# Reading a minibinder's interface with a barstar-domain protein

The target, a barstar (barnase inhibitor) domain-containing protein from Rummeliibacillus: MNTIDFENMEVLFHMTYEKKLFKNLYEHTIESYKNSGNFTALIEGEKCKSLRRFYKEFAKKLEFPSYFNNNWDSLDECLNDLEWLNSKQYVLFFQDFHLLLSKNDKIQKRIFMNLLGSSVKEWREGRNYDSFPTLPSPFHIVIHGNDAVLNELKSNKEINEIHLF

The starting design, a 63-residue minibinder: MTEKEKKRKEKLALGVEIYKYYLKYLAPKMTPEQQVEFLRGLRKVLGIKNMRILRILMKEEEK

Computed backbone of the complex, before any changes:
């Protein structure tokens, strides 16, 4: 079984074709992260086929606060905050990524992928602002997907390198 | 109040005015993607994580 170093700050996107490997890695991460001050969550593409269900699932799994407004800007706000999770590193698992937003115009999934890429970059660089500094933090994306998903990831300018496992 | 605190308050006050203008005049003419890009840029320039502080300051002005 391959292991991924989630403290790594260089390669932050990971994809596998193998659902079994994906699930095994998620289960290992859950157990490893018990009482660790680290956060992981599973986003199931099957539950996120529409924008409405996608926002609901994200808000549930990442424990978004009440100011989340079920739109892209609010998601961007929340994904780049995460203060309520009180965590030092993050791993988001996306099962069946090809199903995510599959009932919507392809533009929606592109917006989401751009948002993920920029969020990974923001967490890697940190935000050293006056009132609310955010230290550079590992923020890893683990995807279970197919060739179409891989092609979408490779075509995205915000996503530079993808580790296949 | 320190000079750093004064500059921060002035920056946030400007941010409130920009955000109000955005909500009234820009957002209705923008796509969701354009809205994300604009607000991400505004947050970066202002050095804030989210728009919550601006929304709070806007409510205080309405009193």
């Amino acid at each position: 079984m391959n292991t991924i170093d989630f403290e790594n700050m260089e390669v932050l996107f990971h994809m596998t074709y193998e659902k079994k490997l994906f699930k095994n890695l998620y289960e290992h991460t859950i157990e490893s992260y018990k009482n660790s001050g680290n956060f992981t969550a599973l986003i199931e593409g099957e539950k996120c086929k529409s924008l409405r269900r996608f926002y609901k699932e994200f808000a549930k799994k990442l424990e978004f606060p009440s100011y989340f407004n079920n739109n892209w800007d609010s998601l961007d706000e929340c994904l780049n905050d995460l203060e309520w999770l009180n965590s030092k590193q993050y791993v988001l698992f996306f099962q069946d990524f090809h199903l995510l937003l599959s009932k919507n115009d392809k533009i929606q999934k592109r917006i989401f992928m751009n948002l993920l890429g920029s969020s990974v970059k923001e967490w890697r660089e940190g935000r050293n602002y006056d009132s609310f500094p955010t230290l550079p933090s590992p923020f890893h994306i683990v995807i279970h997907g197919n060739d179409a998903v891989l092609n979408e990831l490779k075509s995205n300018k915000e996503i530079n390198e993808i580790h296949l496992f | 109040m320190t000079e750093k605190e004064k500059k921060r308050k002035e920056k946030l006050a400007l941010g409130v005015e920009i955000y109000k203008y955005y909500l009234k005049y820009l957002a209705p003419k923008m796509t969701p993607e354009q809205q994300v890009e604009f607000l991400r840029g505004l947050r970066k320039v202002l050095g804030i994580k989210n728009m919550r502080i601006l929304r709070i300051l806007m409510k205080e002005e309405e009193k």

The target's site combines an acidic helical stretch (Asp73, Asp76, Glu77, Asp81), nonpolar Trp72 and Ile111, and loops bearing Tyr67, Tyr129, Asp130 and Phe132. All structures and outcomes here are computed, so real binding may differ. Each step edits the incumbent, the best design so far. Edited residues belong to the binder, and their partners to the target.

## 1. Arg8Ala/Glu33Asn/Arg40Ala

Arg8 hydrogen-bonds to target Ser131. Glu33 pairs with Arg110 and touches Ile111, while Arg40 pairs with Asp76 and hydrogen-bonds to Ser118. Is it true that these edits leave binding unaffected?

Prediction: No, binding drops sharply.

The variant cannot be placed reliably on the target. Losing salt bridges and hydrogen bonds together is the likely cause, though no edit can be singled out.

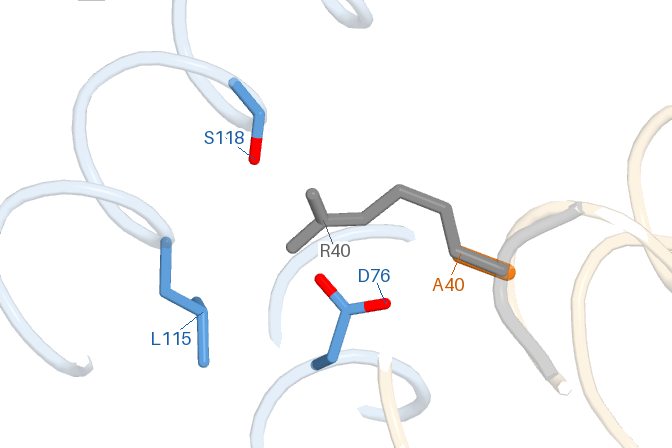
Arg40Ala, overlaid on the earlier pose near target Asp76, Leu115 and Ser118, with the old side chain gray, the new orange and the target blue. Throughout, dashed lines are the polar contacts of just the one model drawn; the discussion ignores those that don't recur across predictions.

## 2. Leu39Met/Val45Ala/Ile56Lys

Leu39, in helix 2, rests against target Asp73. Val45 and Ile56 have no lasting partners. Could these edits tighten the hold?

Prediction: Yes, a tighter hold, and this becomes the incumbent.

Met39 still meets Asp73, and the other two remain unengaged. Binder Pro32 reaches Trp72 and Arg52 pairs with Asp81, while Asn50 loses its hydrogen bond to Tyr67. The gain may be indirect and cannot be assigned to one edit.

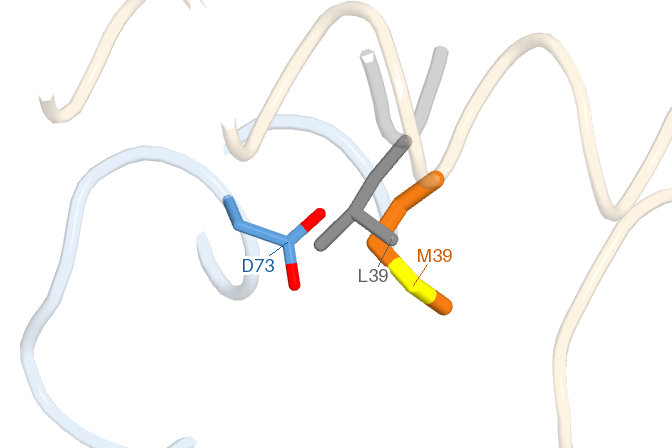
Leu39Met beside target Asp73.

## 3. Arg43Asn/Gly47Phe/Arg55Lys

Arg43 pairs with target Asp76 and touches Glu77. Loop residue Gly47 grazes Tyr129 and Asp130, while Arg55 lies against Tyr67 and pairs with Glu77. Do these edits improve or worsen binding?

Prediction: They worsen it greatly.

The binder shifts. Phe47 meets Tyr129, but Asn43 only brushes Arg127 and Lys55 finds no stable partner. The added packing probably cannot repay the lost salt bridges; even lysine's retained charge does not preserve arginine's pairing here.

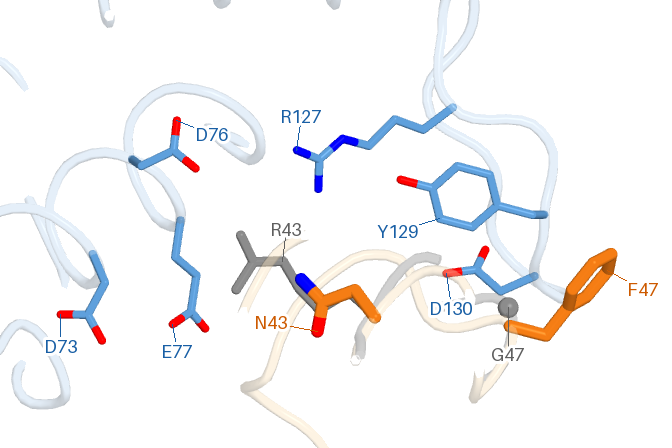
Arg43Asn/Gly47Phe near target Asp76, Glu77, Arg127 and Tyr129.

## 4. Glu33Leu/Lys44Val/Gly47Val

Glu33 engages target Arg110 and Ile111, Lys44 lies against Tyr129, and Gly47 skims the same loop. In which direction do these edits push binding?

Prediction: Downward.

Leu33 keeps Ile111, Val44 keeps Tyr129, and Val47 meets Asp130 and Ser131. The Arg110 salt bridge is gone, which may explain the decline, as may stiffening a glycine turn.

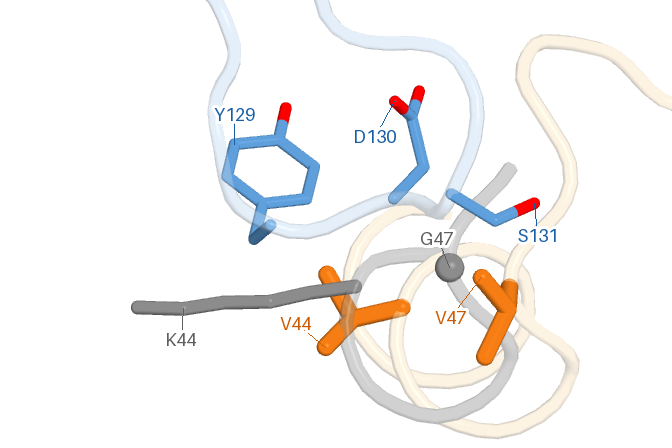
Gly47Val/Lys44Val beside target Tyr129, Asp130 and Ser131.

## 5. Val36Lys/Arg43Met/Arg52Glu

Val36 nestles against target Trp72, Asp73 and Asp76. Arg43 pairs with Asp76, and Arg52 lies on Tyr67 while pairing with Asp81 and Glu83. Would binding be unaffected?

Prediction: No, it falls steeply.

No dependable binding arrangement emerges. Glu52 would face carboxylates with a like charge, Met43 cannot form a salt bridge, and Lys36 may crowd a snug spot. Any of these could contribute.

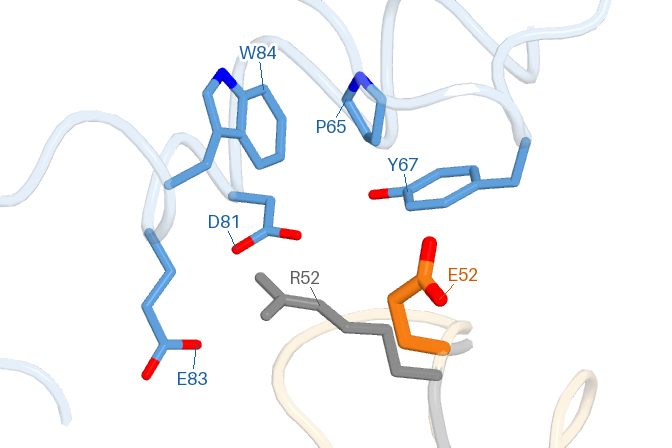
Arg52Glu, overlaid on the earlier pose near target Tyr67, Asp81 and Glu83.

## 6. Met39Phe

Met39 leans on target Asp73. Could an aromatic ring here give a tighter hold?

Prediction: No, a looser hold.

Phe39 still touches Asp73. Binder Arg40 gains a salt bridge to Glu122, but Pro32 leaves Trp72. Perhaps the rigid ring fits less easily than methionine and nudges the start of helix 2 away.

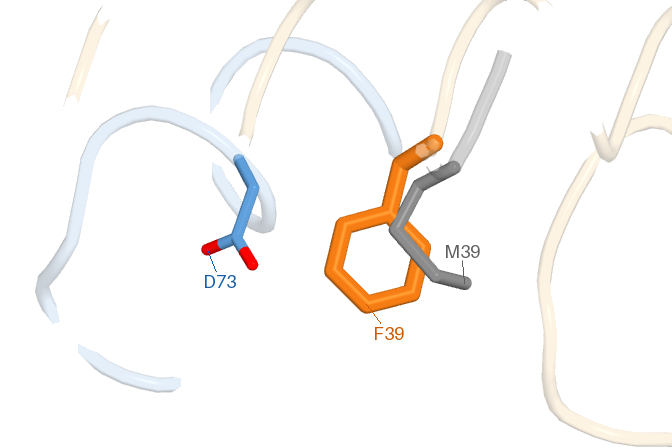
Met39Phe beside target Asp73.

## 7. Pro32Glu

Pro32, at the start of helix 2, sits against target Trp72 and Ile111. Can you tell whether glutamate improves or worsens binding?

Prediction: It improves it greatly, giving a new incumbent.

Glu32 stays on Trp72 and hydrogen-bonds to Gln108. The binder repositions: its Lys4 reaches Ser131, and Arg43 and Ile48 reach Tyr129, while Asn50 and Met51 lose hydrogen bonds to Asp81 and Glu77. Glutamate suits a helix's first turn and offers a polar tip that proline lacks, which plausibly supports the new seating.

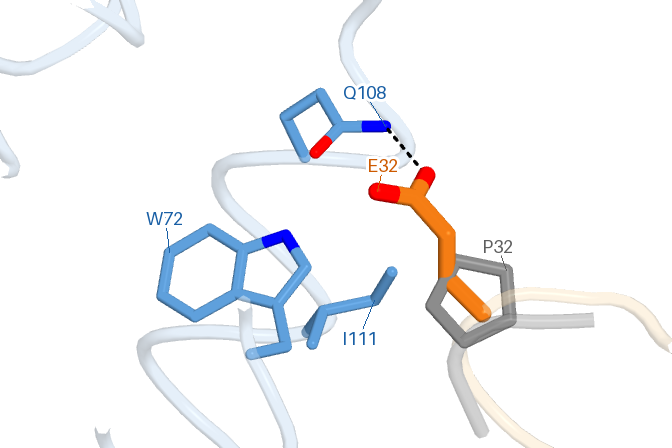
Pro32Glu among target Trp72, Gln108 and Ile111.

## 8. Lys49Trp

In the incumbent, Lys49 of helix 3 has no persistent partner. Which way does tryptophan push binding?

Prediction: Far downward.

Trp49 contacts target Asp81, Arg127, Tyr129, Phe132 and Thr134, but the binder moves. Its Met51 regains the backbone bond to Glu77, while Lys4 leaves Ser131 and Arg43 and Ile48 leave Tyr129. The bulky ring seems to undo the seating from step 7, so a well-surrounded side chain can still cost the whole interface.

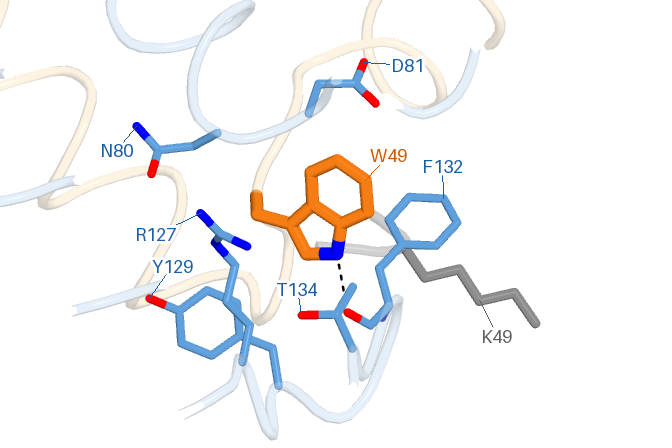
Lys49Trp near target Asp81, Arg127, Tyr129 and Phe132, with the old binder overlaid on the new pose.

## 9. Ile48Phe

Next door, Ile48 touches target Asp81 and Tyr129. Is it true that phenylalanine leaves binding unchanged?

Prediction: No, binding rises, and the variant becomes the incumbent.

Phe48 keeps those partners and adds Asn80 and Arg127. Binder Lys11 now pairs with Asp130, and Lys44 forms a backbone-to-backbone hydrogen bond with it, although Arg40 loses some packing on Asp76. The broad ring probably fills the space between the target's acidic helix and its Tyr129 loop, steadying that loop against the binder.

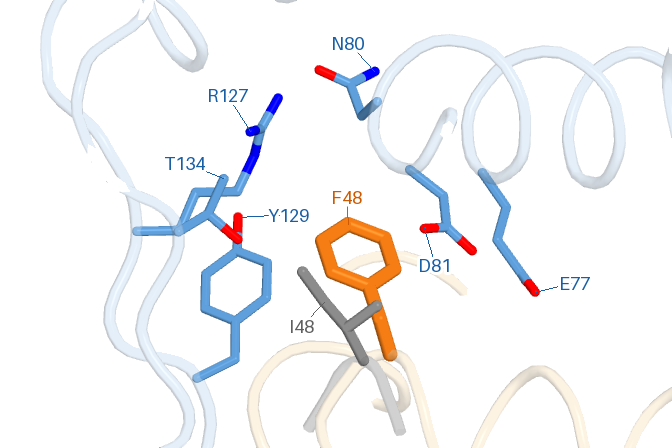
Ile48Phe among target Asn80, Asp81, Arg127 and Tyr129.

## 10. Lys11Phe

Lys11, in helix 1, lies against target Asp130 and forms a salt bridge with it. Could phenylalanine strengthen the grip?

Prediction: No, the grip is much weaker.

Phe11 finds no lasting partner. Binder Lys4 and Arg8 come off Phe132, and Lys44 loses its backbone bond to Asp130. The charge pair apparently tethers helix 1 to this loop, a job a neutral ring cannot do.

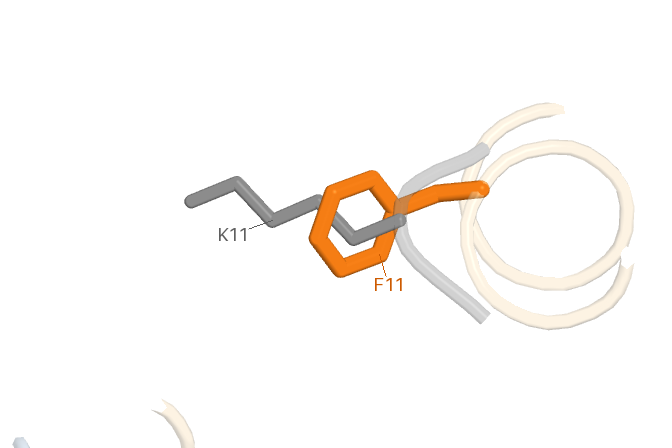
Lys11Phe, with the old binder overlaid on the new pose and no target residue near enough to draw.

## 11. Phe48Gln

Phe48 sits among target Asn80, Asp81, Arg127 and Tyr129. Does glutamine improve or worsen binding?

Prediction: It worsens it.

Gln48 touches Asp81, hydrogen-bonds to the Asn80 backbone and bonds to Asp130 through its own backbone. It loses Arg127 and Tyr129, however, and binder Lys11 releases Asp130. The new hydrogen bonds seem a poor trade for the ring's surface.

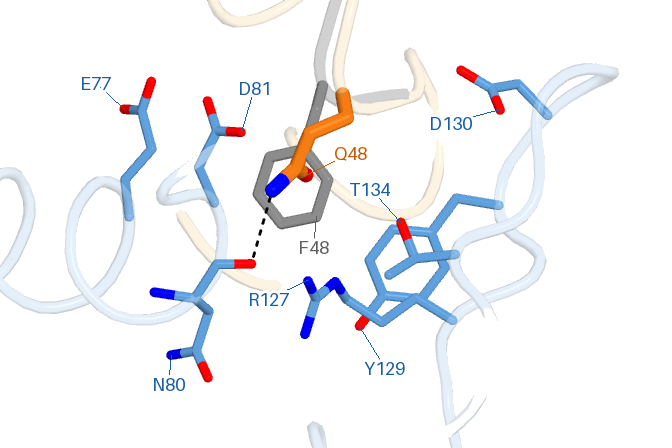
Phe48Gln near target Asn80, Asp81, Tyr129 and Asp130.

## 12. Met39Gln/Lys44Gly/Lys56Arg

Met39 touches target Asp73. Lys44 rests on Tyr129 and bonds backbone to backbone with Asp130, and Lys56 now lies against Tyr67. Where do these edits send binding?

Prediction: Steeply downward.

Gln39 adds a hydrogen bond to Asp73, but Gly44 only skims the loop and Arg56 hardly reaches Tyr67. Weaker packing on the tyrosines is a likely cause, and glycine may also loosen helix 2. The effects cannot be separated.

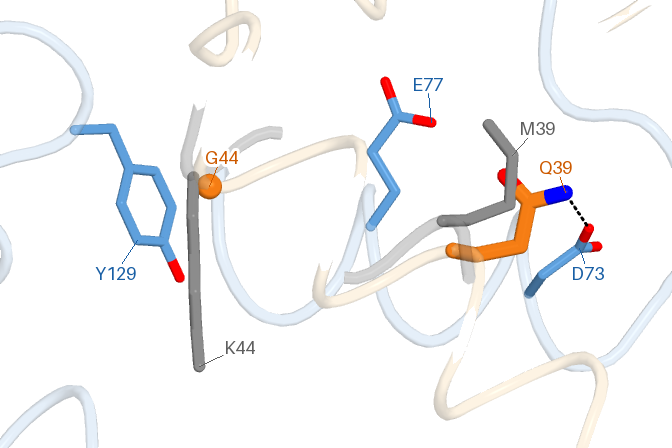
Lys44Gly/Met39Gln near target Asp73, Glu77 and Tyr129.

## 13. Arg40Lys/Arg43Gln/Arg52Leu

Arg40 engages target Asp76 and Ser118. Arg43 pairs with Asp76 and Glu122 while touching Glu77 and Tyr129, and Arg52 pairs with Asp81 beside Tyr67 and Glu83. Would binding stay the same?

Prediction: No, it drops heavily.

The variant's placement becomes uncertain. Glutamine and leucine remove positive charge facing the acidic stretch, and lysine lacks arginine's broad hydrogen-bonding head. Together they probably strip away too much pairing.

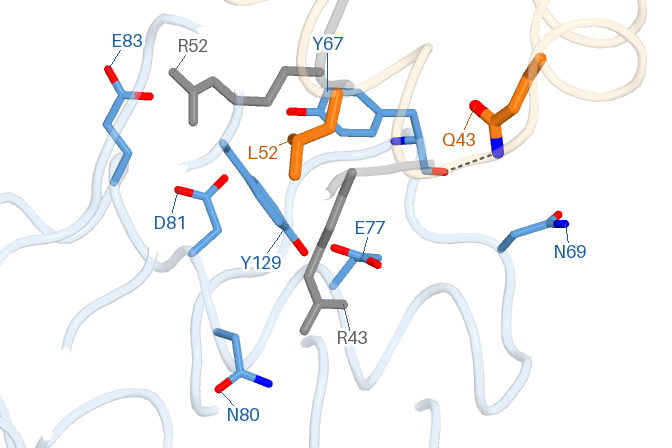
Arg52Leu/Arg43Gln near target Tyr67, Glu77, Asp81 and Tyr129.

## 14. Leu46Arg

Leu46, at the end of helix 2, just brushes target Asp130. Could arginine tighten the hold on this acidic site?

Prediction: No, it loosens it greatly.

The binder adopts a different pose. Arg46 pairs with Asp76 and Glu122 and hydrogen-bonds to Tyr129, but sits near the like charge of target Arg127. It may compete with binder Arg40 and Arg43 for acids they already serve.

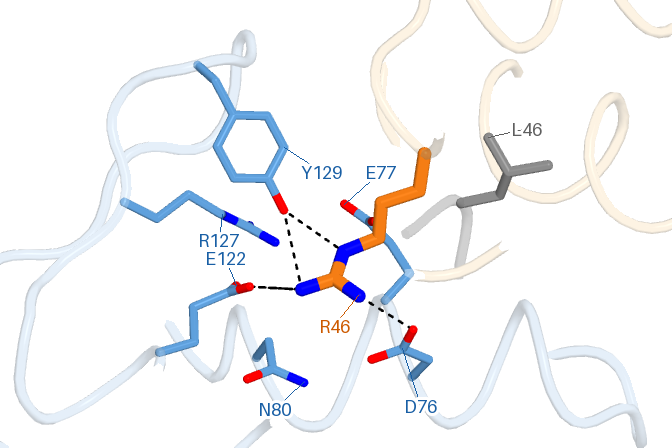
Leu46Arg near target Asp76, Glu122, Arg127 and Tyr129, with the old binder overlaid on the new pose.

## 15. Phe48Asn

Phe48 spans target Asn80, Asp81, Arg127 and Tyr129. Is binding better or worse with the short amide of asparagine?

Prediction: Worse.

Asn48 bonds to the Asn80 backbone and touches Asp81, but misses Arg127 and Tyr129. Binder Arg43 also leaves Tyr129, and Lys44 loses its bond to Asp130, though Lys49 reaches Phe132. As with glutamine, an amide seems unable to support the loop as the ring does.

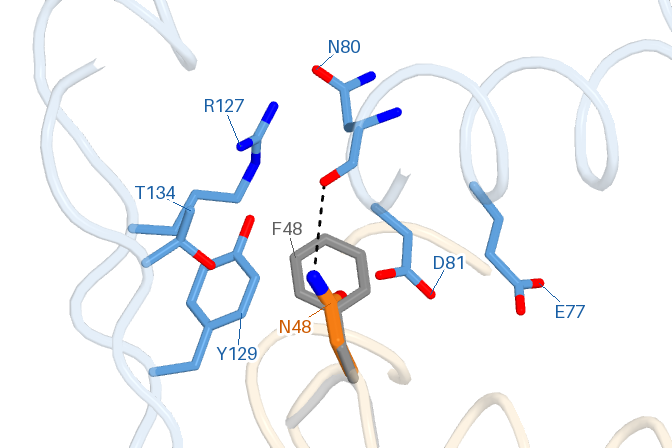
Phe48Asn near target Asn80, Asp81, Arg127 and Tyr129.

## 16. Glu32His/Gln35Tyr/Phe48Ser

Glu32 engages target Trp72 and Gln108, Gln35 grazes Asp73, and Phe48 lies between Asp81 and Tyr129. In which direction does binding move?

Prediction: Strongly downward.

His32 touches Trp72 and Ile111 without bonding to Gln108, and Tyr35 settles on Asp73. Ser48 makes only a backbone bond to Asp130. Earlier single edits suggest that losing Glu32 and Phe48 is costly, while Tyr35's share is unknown.

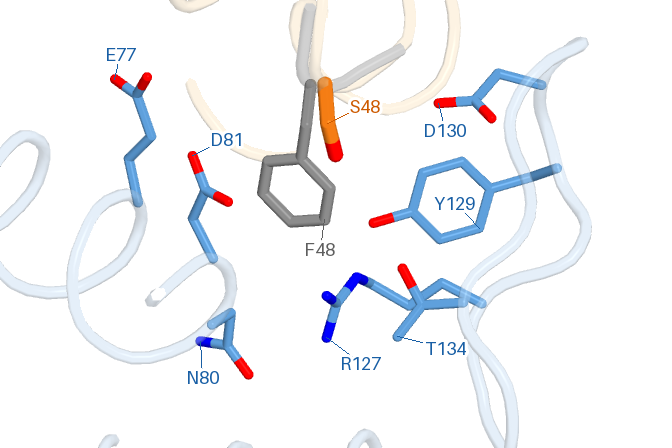
Phe48Ser near target Asn80, Asp81, Tyr129 and Asp130.

## What this target wants

The best design comes from step 9 and carries Pro32Glu/Leu39Met/Val45Ala/Ile48Phe/Ile56Lys. It is predicted to bind far better than the start, with a confidently modelled interface.

Its sequence: MTEKEKKRKEKLALGVEIYKYYLKYLAPKMTEEQQVEFMRGLRKALGFKNMRILRKLMKEEEK

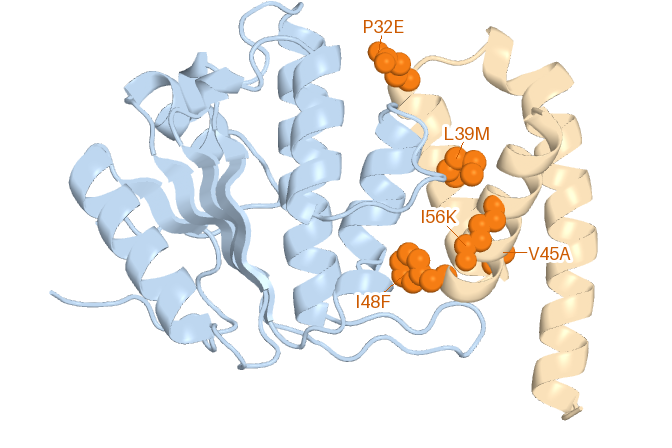
The final complex, with the target pale blue, the binder pale orange and side chains changed from the start as orange spheres.

The predictions favor arginines at binder positions 40, 43, 52 and 55, facing the target's acidic stretch, although these were only edited in combinations. Val36 and Met39 pack around target Asp73, and Lys44 and Lys56 lie against Tyr129 and Tyr67. Single edits give the clearest support to glutamate at 32 for target Trp72 and Gln108, phenylalanine at 48 beside Arg127 and Tyr129, and lysine at 11 for Asp130.

The predictions disfavor stripping the binder's arginines, putting amides at 48, or placing phenylalanine at 11 or 39. They also disfavor Trp49 and Arg46, whose new contacts come at the price of moving the binder.